Nanobody design against a YlxR domain-containing protein

The target was a YlxR domain-containing protein from Campylobacterota.

Target sequence: MAKIINKPTRMCVVCRERSNQLSLLRLQCREGVLESHCGVGRSFYLCFNCIEHKKTPGLLARQCKSNALEMLKNRLKEIVVNDG

Starting nanobody, numbered sequentially along the chain: QVQLQESGGGLVQAGGSLRLSCAASGGDSNFFSMGWFRQAPGKEREFVAASLRVFGLTYYADSVRGRFTISRDNAKNTVYLEMNSLKPEDTAVYYCAATSLFTKKHEYEEVYQFWGQGTQVTVSS

Predicted complex (target, then binder):
Amino acid sequence: MAKIINKPTRMCVVCRERSNQLSLLRLQCREGVLESHCGVGRSFYLCFNCIEHKKTPGLLARQCKSNALEMLKNRLKEIVVNDG
Amino acid sequence: QVQLQESGGGLVQAGGSLRLSCAASGGDSNFFSMGWFRQAPGKEREFVAASLRVFGLTYYADSVRGRFTISRDNAKNTVYLEMNSLKPEDTAVYYCAATSLFTKKHEYEEVYQFWGQGTQVTVSS
Repeated sequence: MAKIINKPTRMCVVCRERSNQLSLLRLQCREGVLESHCGVGRSFYLCFNCIEHKKTPGLLARQCKSNALEMLKNRLKEIVVNDG
Repeated sequence: QVQLQESGGGLVQAGGSLRLSCAASGGDSNFFSMGWFRQAPGKEREFVAASLRVFGLTYYADSVRGRFTISRDNAKNTVYLEMNSLKPEDTAVYYCAATSLFTKKHEYEEVYQFWGQGTQVTVSS
């Protein structure tokens, strides 16, 4: 049985709700490109309810300082499906 | 407190069909993965199927692929397992499981936080 232990709570950038870090997708932006996980630099978090939310591409664009909304949406899907 | 309640088990002839349901209630029932495991007498519990909340993703054990279909109704916090072409080897107690952990290890029982009490499925030859 898995337990959620010893990880801080973090906030989803879209809905602003807080959850244990292990229940959130951890993302970063590098040179305008959305990526999963990070070792260095600032990360942000997205709950699974907000992955397909209509506001999410715009918030990703803000986080990544990019106007490529469709590219960011597609990269999020790739991260969840392939890397996740 | 989250509770998972299975239903739909029973006795069926080989080649027959059953539909299992699992309703989640209490607590925060918003799970990333809901799925099914099964345990035959004298065997370890094994993965059957999982439904992820995002992108319609579903996963199946090889032994049931093509015969079983998992589906999920998020509005009702319910997961279903439609079992067709049942074989005596499918005889087991079927357990519903759920987790809010964001993980791709959906086939591993260790990642599931909540479990139902199980429902018996018996397939006679």

All structures and binding effects were computed with a model, and none was measured.

Round 1. The replacement p.Arg53Met changed a CDR2 arginine that lay against target Phe48 and hydrogen-bonded to target Asn49. Predicted affinity was essentially unchanged, and the starting design remained the baseline. Methionine kept the Phe48 contact without the hydrogen bond, suggesting that this bond added little.

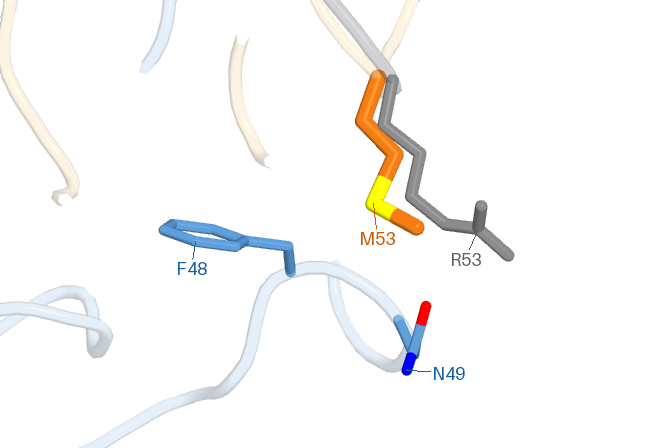
The p.Arg53Met site, with the old side chain in gray, the new one in orange, and target Phe48 and Asn49 in blue. In every panel, a dashed line is a polar contact in that particular model; only those that persist from model to model count as bonds in the text.

Round 2. In CDR2, p.Val54Ile enlarged a side chain that contacted target Phe48 and Ile51. The variant scored level with the baseline and was not kept. Isoleucine held both contacts and also reached target Val80, so the extra methyl group appeared to fit without being useful.

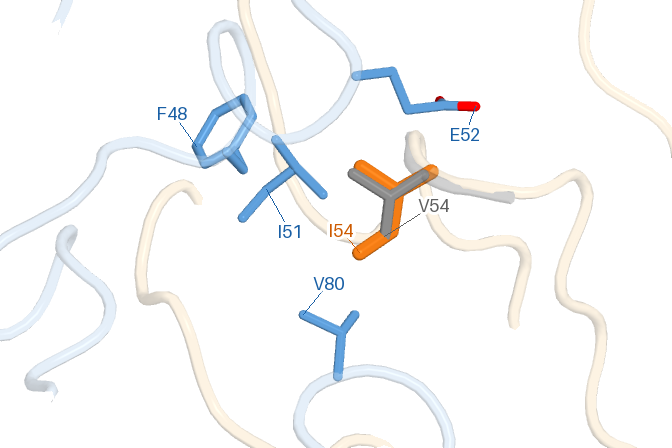
The p.Val54Ile site with target Phe48, Ile51, Glu52 and Val80.

Round 3. The replacement p.Phe32Tyr added a hydroxyl to a CDR1 ring resting on target Phe48. This design was predicted to bind more tightly and became the baseline. Tyrosine met the same residue and formed no new hydrogen bond to the target, so the contacts did not explain the gain.

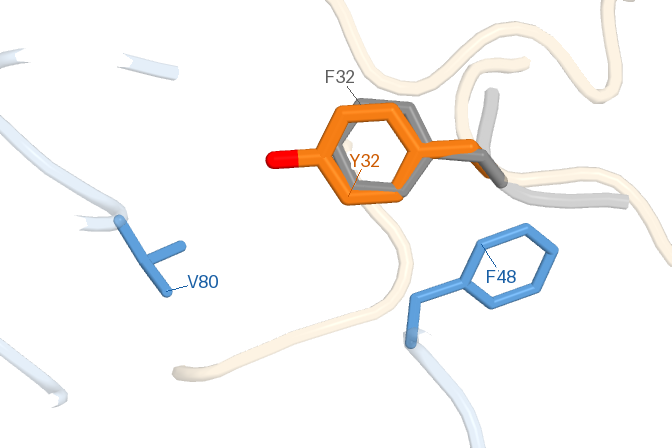
Close-up of p.Phe32Tyr with target Phe48 and Val80.

Round 4. In CDR3, p.Phe102Leu replaced a residue that shared a backbone hydrogen bond with target Leu22 and contacted target Ser23, Leu24, Leu25, Phe48, Ile51, Val80 and Gly84. Predicted affinity hardly moved, and phenylalanine stayed. Leucine lost Ile51, Val80 and Gly84, while binder Val54 lost target Phe48. The backbone bond and remaining packing apparently sufficed.

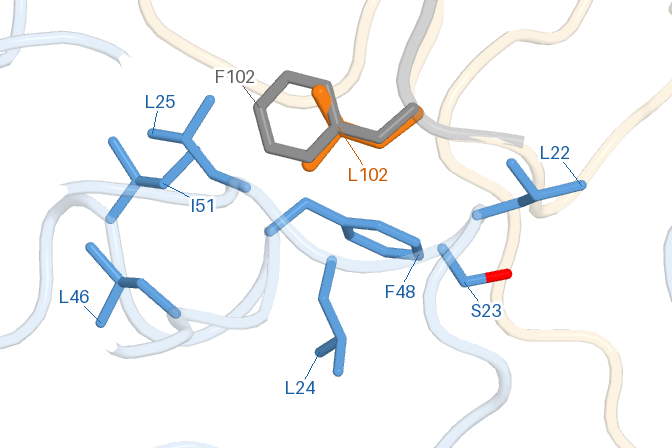
The p.Phe102Leu site with target Leu22 through Leu25, Leu46, Phe48 and Ile51.

Round 5. The replacement p.Tyr112Trp enlarged a CDR3 residue with no lasting target contact. Predicted affinity decreased, and the baseline stood. Tryptophan only grazed target Met1, while binder Val54 lost target Phe48 and binder Ser100 lost a hydrogen bond to target Ser23. The bulkier ring may have shifted the loops.

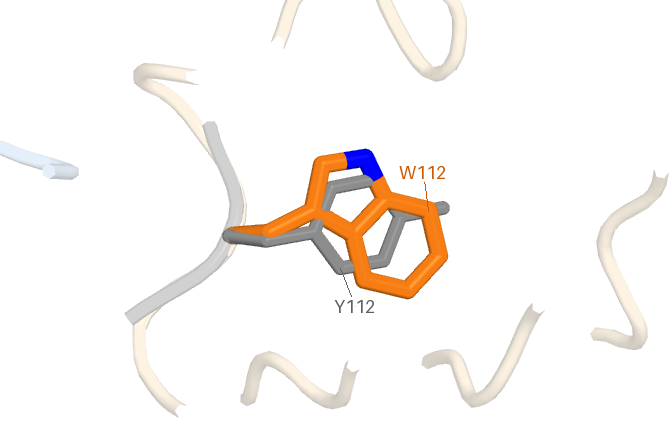
Close-up of p.Tyr112Trp, with no target residue near enough to be drawn.

Round 6. With p.Glu110Ala, CDR3 gave up an acidic side chain that brushed target Lys3. The design scored about the same as the baseline and was set aside. Alanine made only a faint contact with target Met1. Any attraction between the glutamate and the lysine was probably minor.

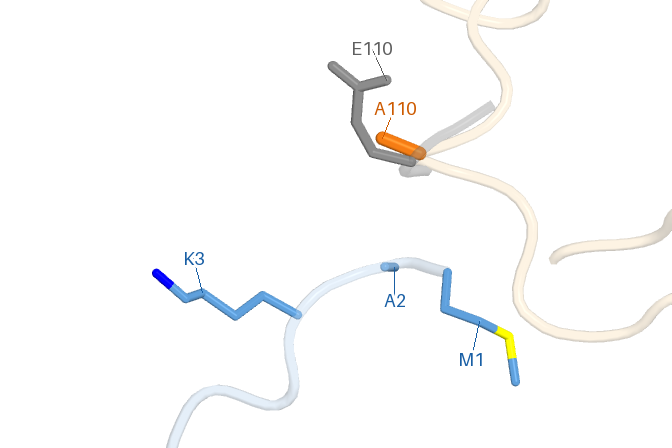
The p.Glu110Ala site with target Met1, Ala2 and Lys3.

Round 7. The replacement p.Leu101Thr put a smaller, polar residue where CDR3 leaned on target Leu22. The variant was predicted to bind more weakly and was dropped. Threonine only skimmed target Leu22 and Phe48. Binder Ser100 lost a hydrogen bond to target Ser23, and binder Phe102 lost target Ser23 and Ile51. Leucine probably helped seat this stretch, and new contacts from binder Lys104 to target Val81 and Asn82 did not compensate.

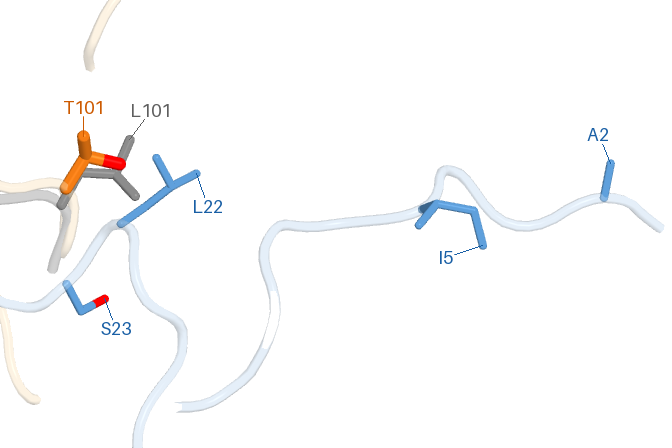
Close-up of p.Leu101Thr with target Ala2, Ile5, Leu22 and Ser23.

Round 8. In CDR2, p.Phe55Asn replaced a residue that lay against target Ile51, Glu52, Lys77 and Val80 and hydrogen-bonded through its backbone to Glu52. The design scored far below the baseline and was discarded. No reliable binding arrangement emerged. A short polar amide was presumably a poor substitute for a ring covering nonpolar parts of the target's helices.

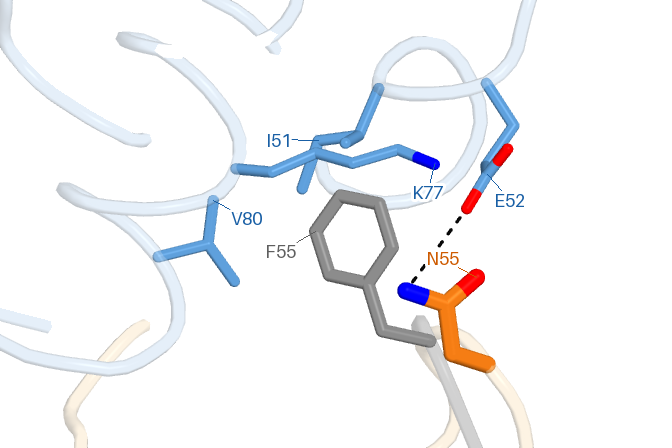
The p.Phe55Asn site with target Ile51, Glu52, Lys77 and Val80.

Round 9. The replacement p.Phe55Gly removed that same side chain entirely from the patch around target Ile51 and Val80. Predicted affinity decreased sharply, so phenylalanine was retained. The complex could not be modelled with confidence. Glycine could in principle still make the backbone hydrogen bond, which pointed to lost ring packing, perhaps compounded by a more flexible loop.

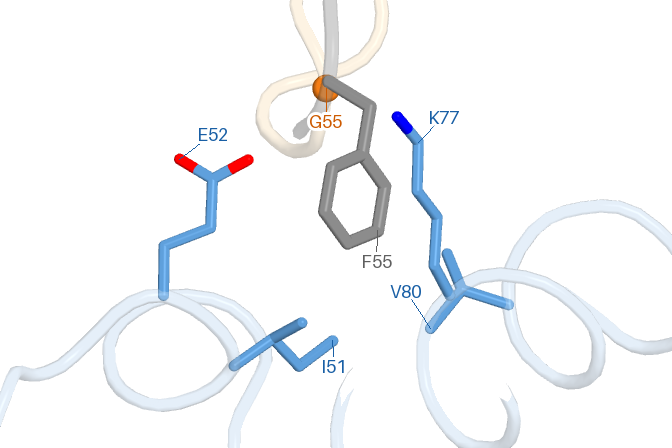
Close-up of p.Phe55Gly with target Ile51, Glu52, Lys77 and Val80.

Round 10. In CDR1, p.Tyr32Val exchanged the ring touching target Phe48 for a short, branched side chain. This variant was predicted to bind much more weakly and was rejected. Its placement on the target was uncertain. Since both phenylalanine and tyrosine had served here, the position likely needed the reach or flat face of a ring, beyond hydrophobicity alone.

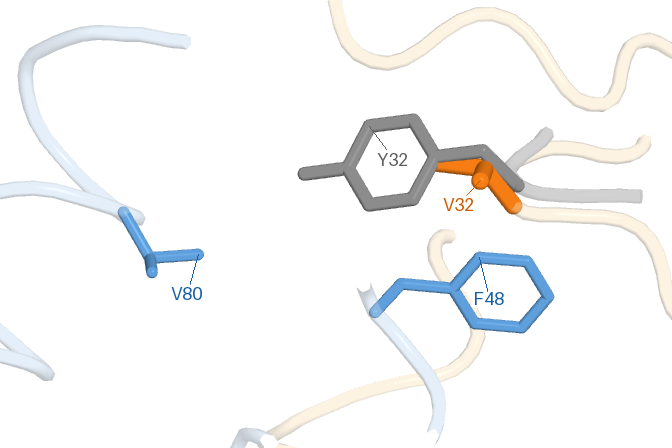
The p.Tyr32Val site with target Phe48 and Val80.

Round 11. The replacement p.Lys104Ala shortened a CDR3 residue lying against target Asp83 and Gly84. Predicted affinity increased, and the variant became the baseline. Alanine kept the Asp83 contact, and binder Phe102 picked up target Cys47. The lysine had formed no salt bridge with the aspartate, so a small side chain may have fitted this end of the target more easily than a long, flexible one.

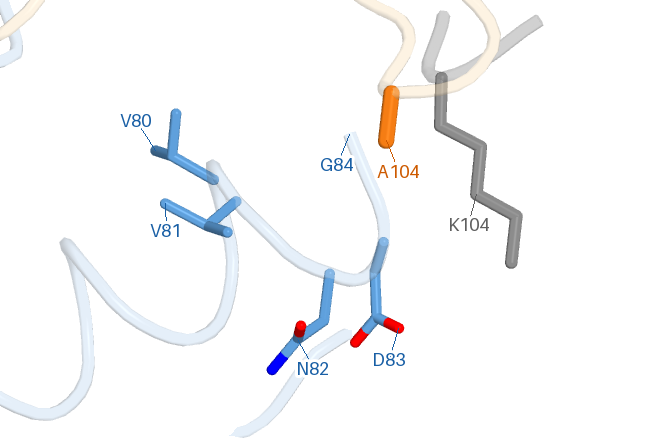
Close-up of p.Lys104Ala with target Val80 through Gly84.

Round 12. The replacements p.Asp28Ser and p.Phe55Tyr were made together. Asp28 in CDR1 had no persistent target contact, whereas Phe55 in CDR2 covered target Ile51, Glu52, Lys77 and Val80. The pair scored on a par with the baseline and was not adopted. Ser28 stayed off the target, and Tyr55 preserved the packing and the backbone bond to Glu52. Both changes seemed tolerated, although opposing effects could have cancelled.

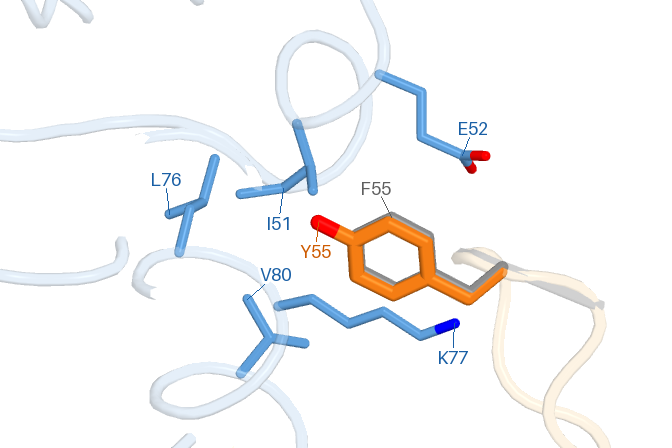
The p.Phe55Tyr site with target Ile51, Glu52, Leu76, Lys77 and Val80.

Round 13. Within CDR2, p.Phe55Tyr was combined with p.Leu57Arg. Binder Phe55 occupied the patch around target Ile51 and Val80, while binder Leu57 scarcely reached target Val81. The design was predicted to bind more tightly, and both replacements entered the baseline. Tyr55 kept the existing contacts, and Arg57 hydrogen-bonded to the backbone of target Val81 and Gly84. Binder Tyr32 gained packing against Gly84 and a hydrogen bond to its backbone. Binder Phe102 gained target Asp83 but lost Cys47, Phe48 and Ile51. Arginine's long reach and hydrogen-bond donors plausibly suited the backbone oxygens here, though p.Leu57Arg was not tested alone.

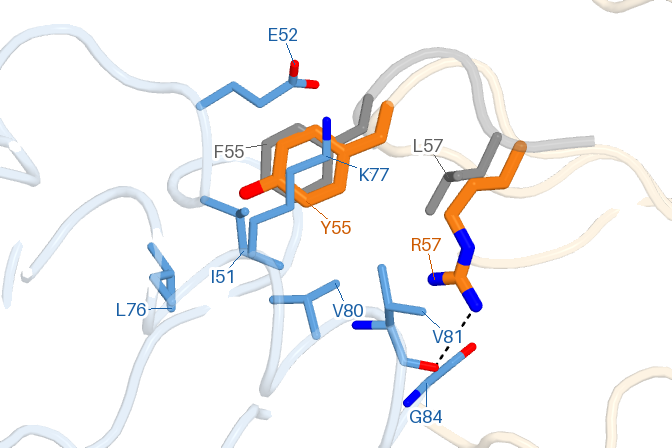
Close-up of p.Phe55Tyr and p.Leu57Arg with target residues including Ile51, Glu52, Lys77, Val80, Val81 and Gly84.

Round 14. This round paired p.Phe31Leu in CDR1 with p.Thr103Glu in CDR3. The phenylalanine lightly touched target Phe48, and the threonine brushed target Asp83 and Gly84. Predicted affinity decreased greatly, and neither replacement was kept. Leu31 had no stable contact, while Glu103 retained the threonine's marginal ones. Charge repulsion near Asp83 or loss of a ring supporting CDR1 could have been responsible, but the effects could not be separated.

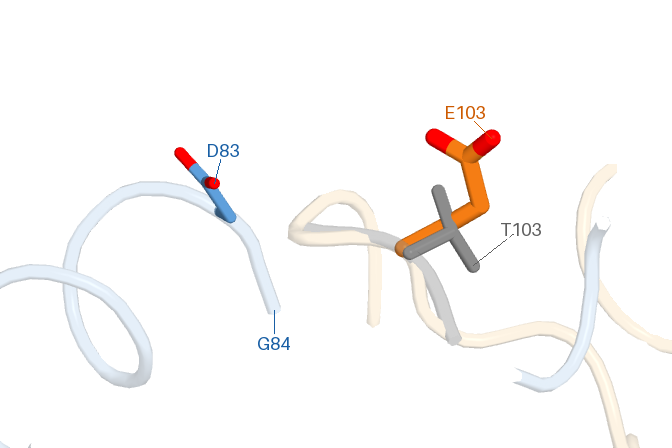
The p.Thr103Glu site with target Asp83 and Gly84.

Round 15. The replacement p.Gln113Glu placed a negative charge at a CDR3 position lacking any sustained target contact. Predicted affinity held roughly steady, and the baseline was unchanged. Glutamate came to rest against target Ile4, a peripheral contact that seemed to offer little.

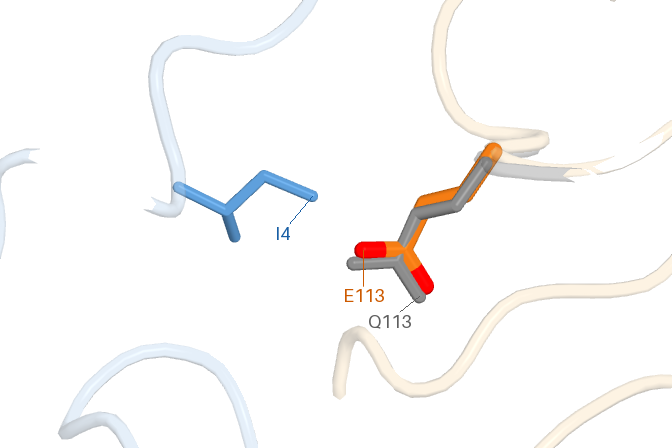
Close-up of p.Gln113Glu with target Ile4.

Round 16. In CDR2, p.Arg57Tyr replaced the arginine bonded to the backbone of target Val81 and Gly84. The variant scored far below the baseline, so arginine stayed. Tyrosine lay against target Val80 and Val81 without those bonds. Binder Tyr32 also lost its hold on Gly84, and binder Ser100 lost a hydrogen bond to target Ser23. Nonpolar packing apparently could not replace the polar network around the arginine.

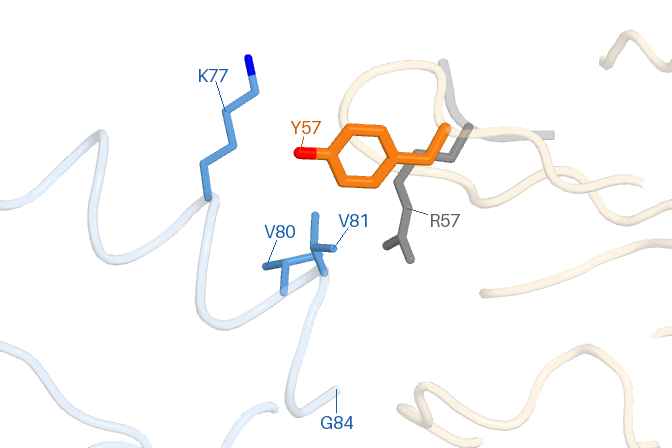
The p.Arg57Tyr site with target Lys77, Val80, Val81 and Gly84.

The best design came from round 13 and carried p.Phe32Tyr, p.Phe55Tyr, p.Leu57Arg and p.Lys104Ala. It was predicted to bind much more tightly than the starting nanobody, with a confidently modelled interface.

Final sequence: QVQLQESGGGLVQAGGSLRLSCAASGGDSNFYSMGWFRQAPGKEREFVAASLRVYGRTYYADSVRGRFTISRDNAKNTVYLEMNSLKPEDTAVYYCAATSLFTAKHEYEEVYQFWGQGTQVTVSS

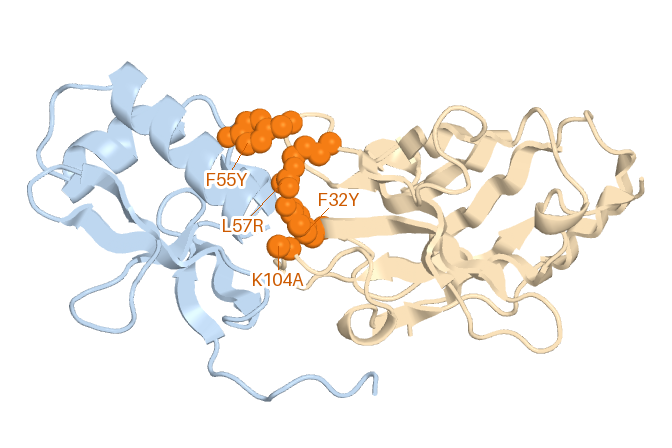
The whole final complex, with the target in pale blue, the binder in pale orange, and side chains that differ from the start as orange spheres.

Overall, the predictions favored aromatic side chains at binder positions 32 and 55: preferably tyrosine at 32, against target Phe48 and Gly84, and phenylalanine or tyrosine at 55, over target Ile51, Glu52, Lys77 and Val80. At binder position 57 they favored arginine, hydrogen-bonded to the backbone at the end of the target sequence. Alanine was preferred to lysine at binder position 104, which in the final model shared a backbone hydrogen bond with target Asp83. Binder Ser100, Leu101 and Phe102 held the target segment from Leu22 to Leu25, with leucine favored at 101 and either phenylalanine or leucine accepted at 102. The replacements tried at binder positions 53, 54, 110 and 113 made little difference. The predictions argued against small side chains at 32 or 55, tyrosine at 57, threonine at 101, tryptophan at 112, and the combination of leucine at 31 with glutamate at 103.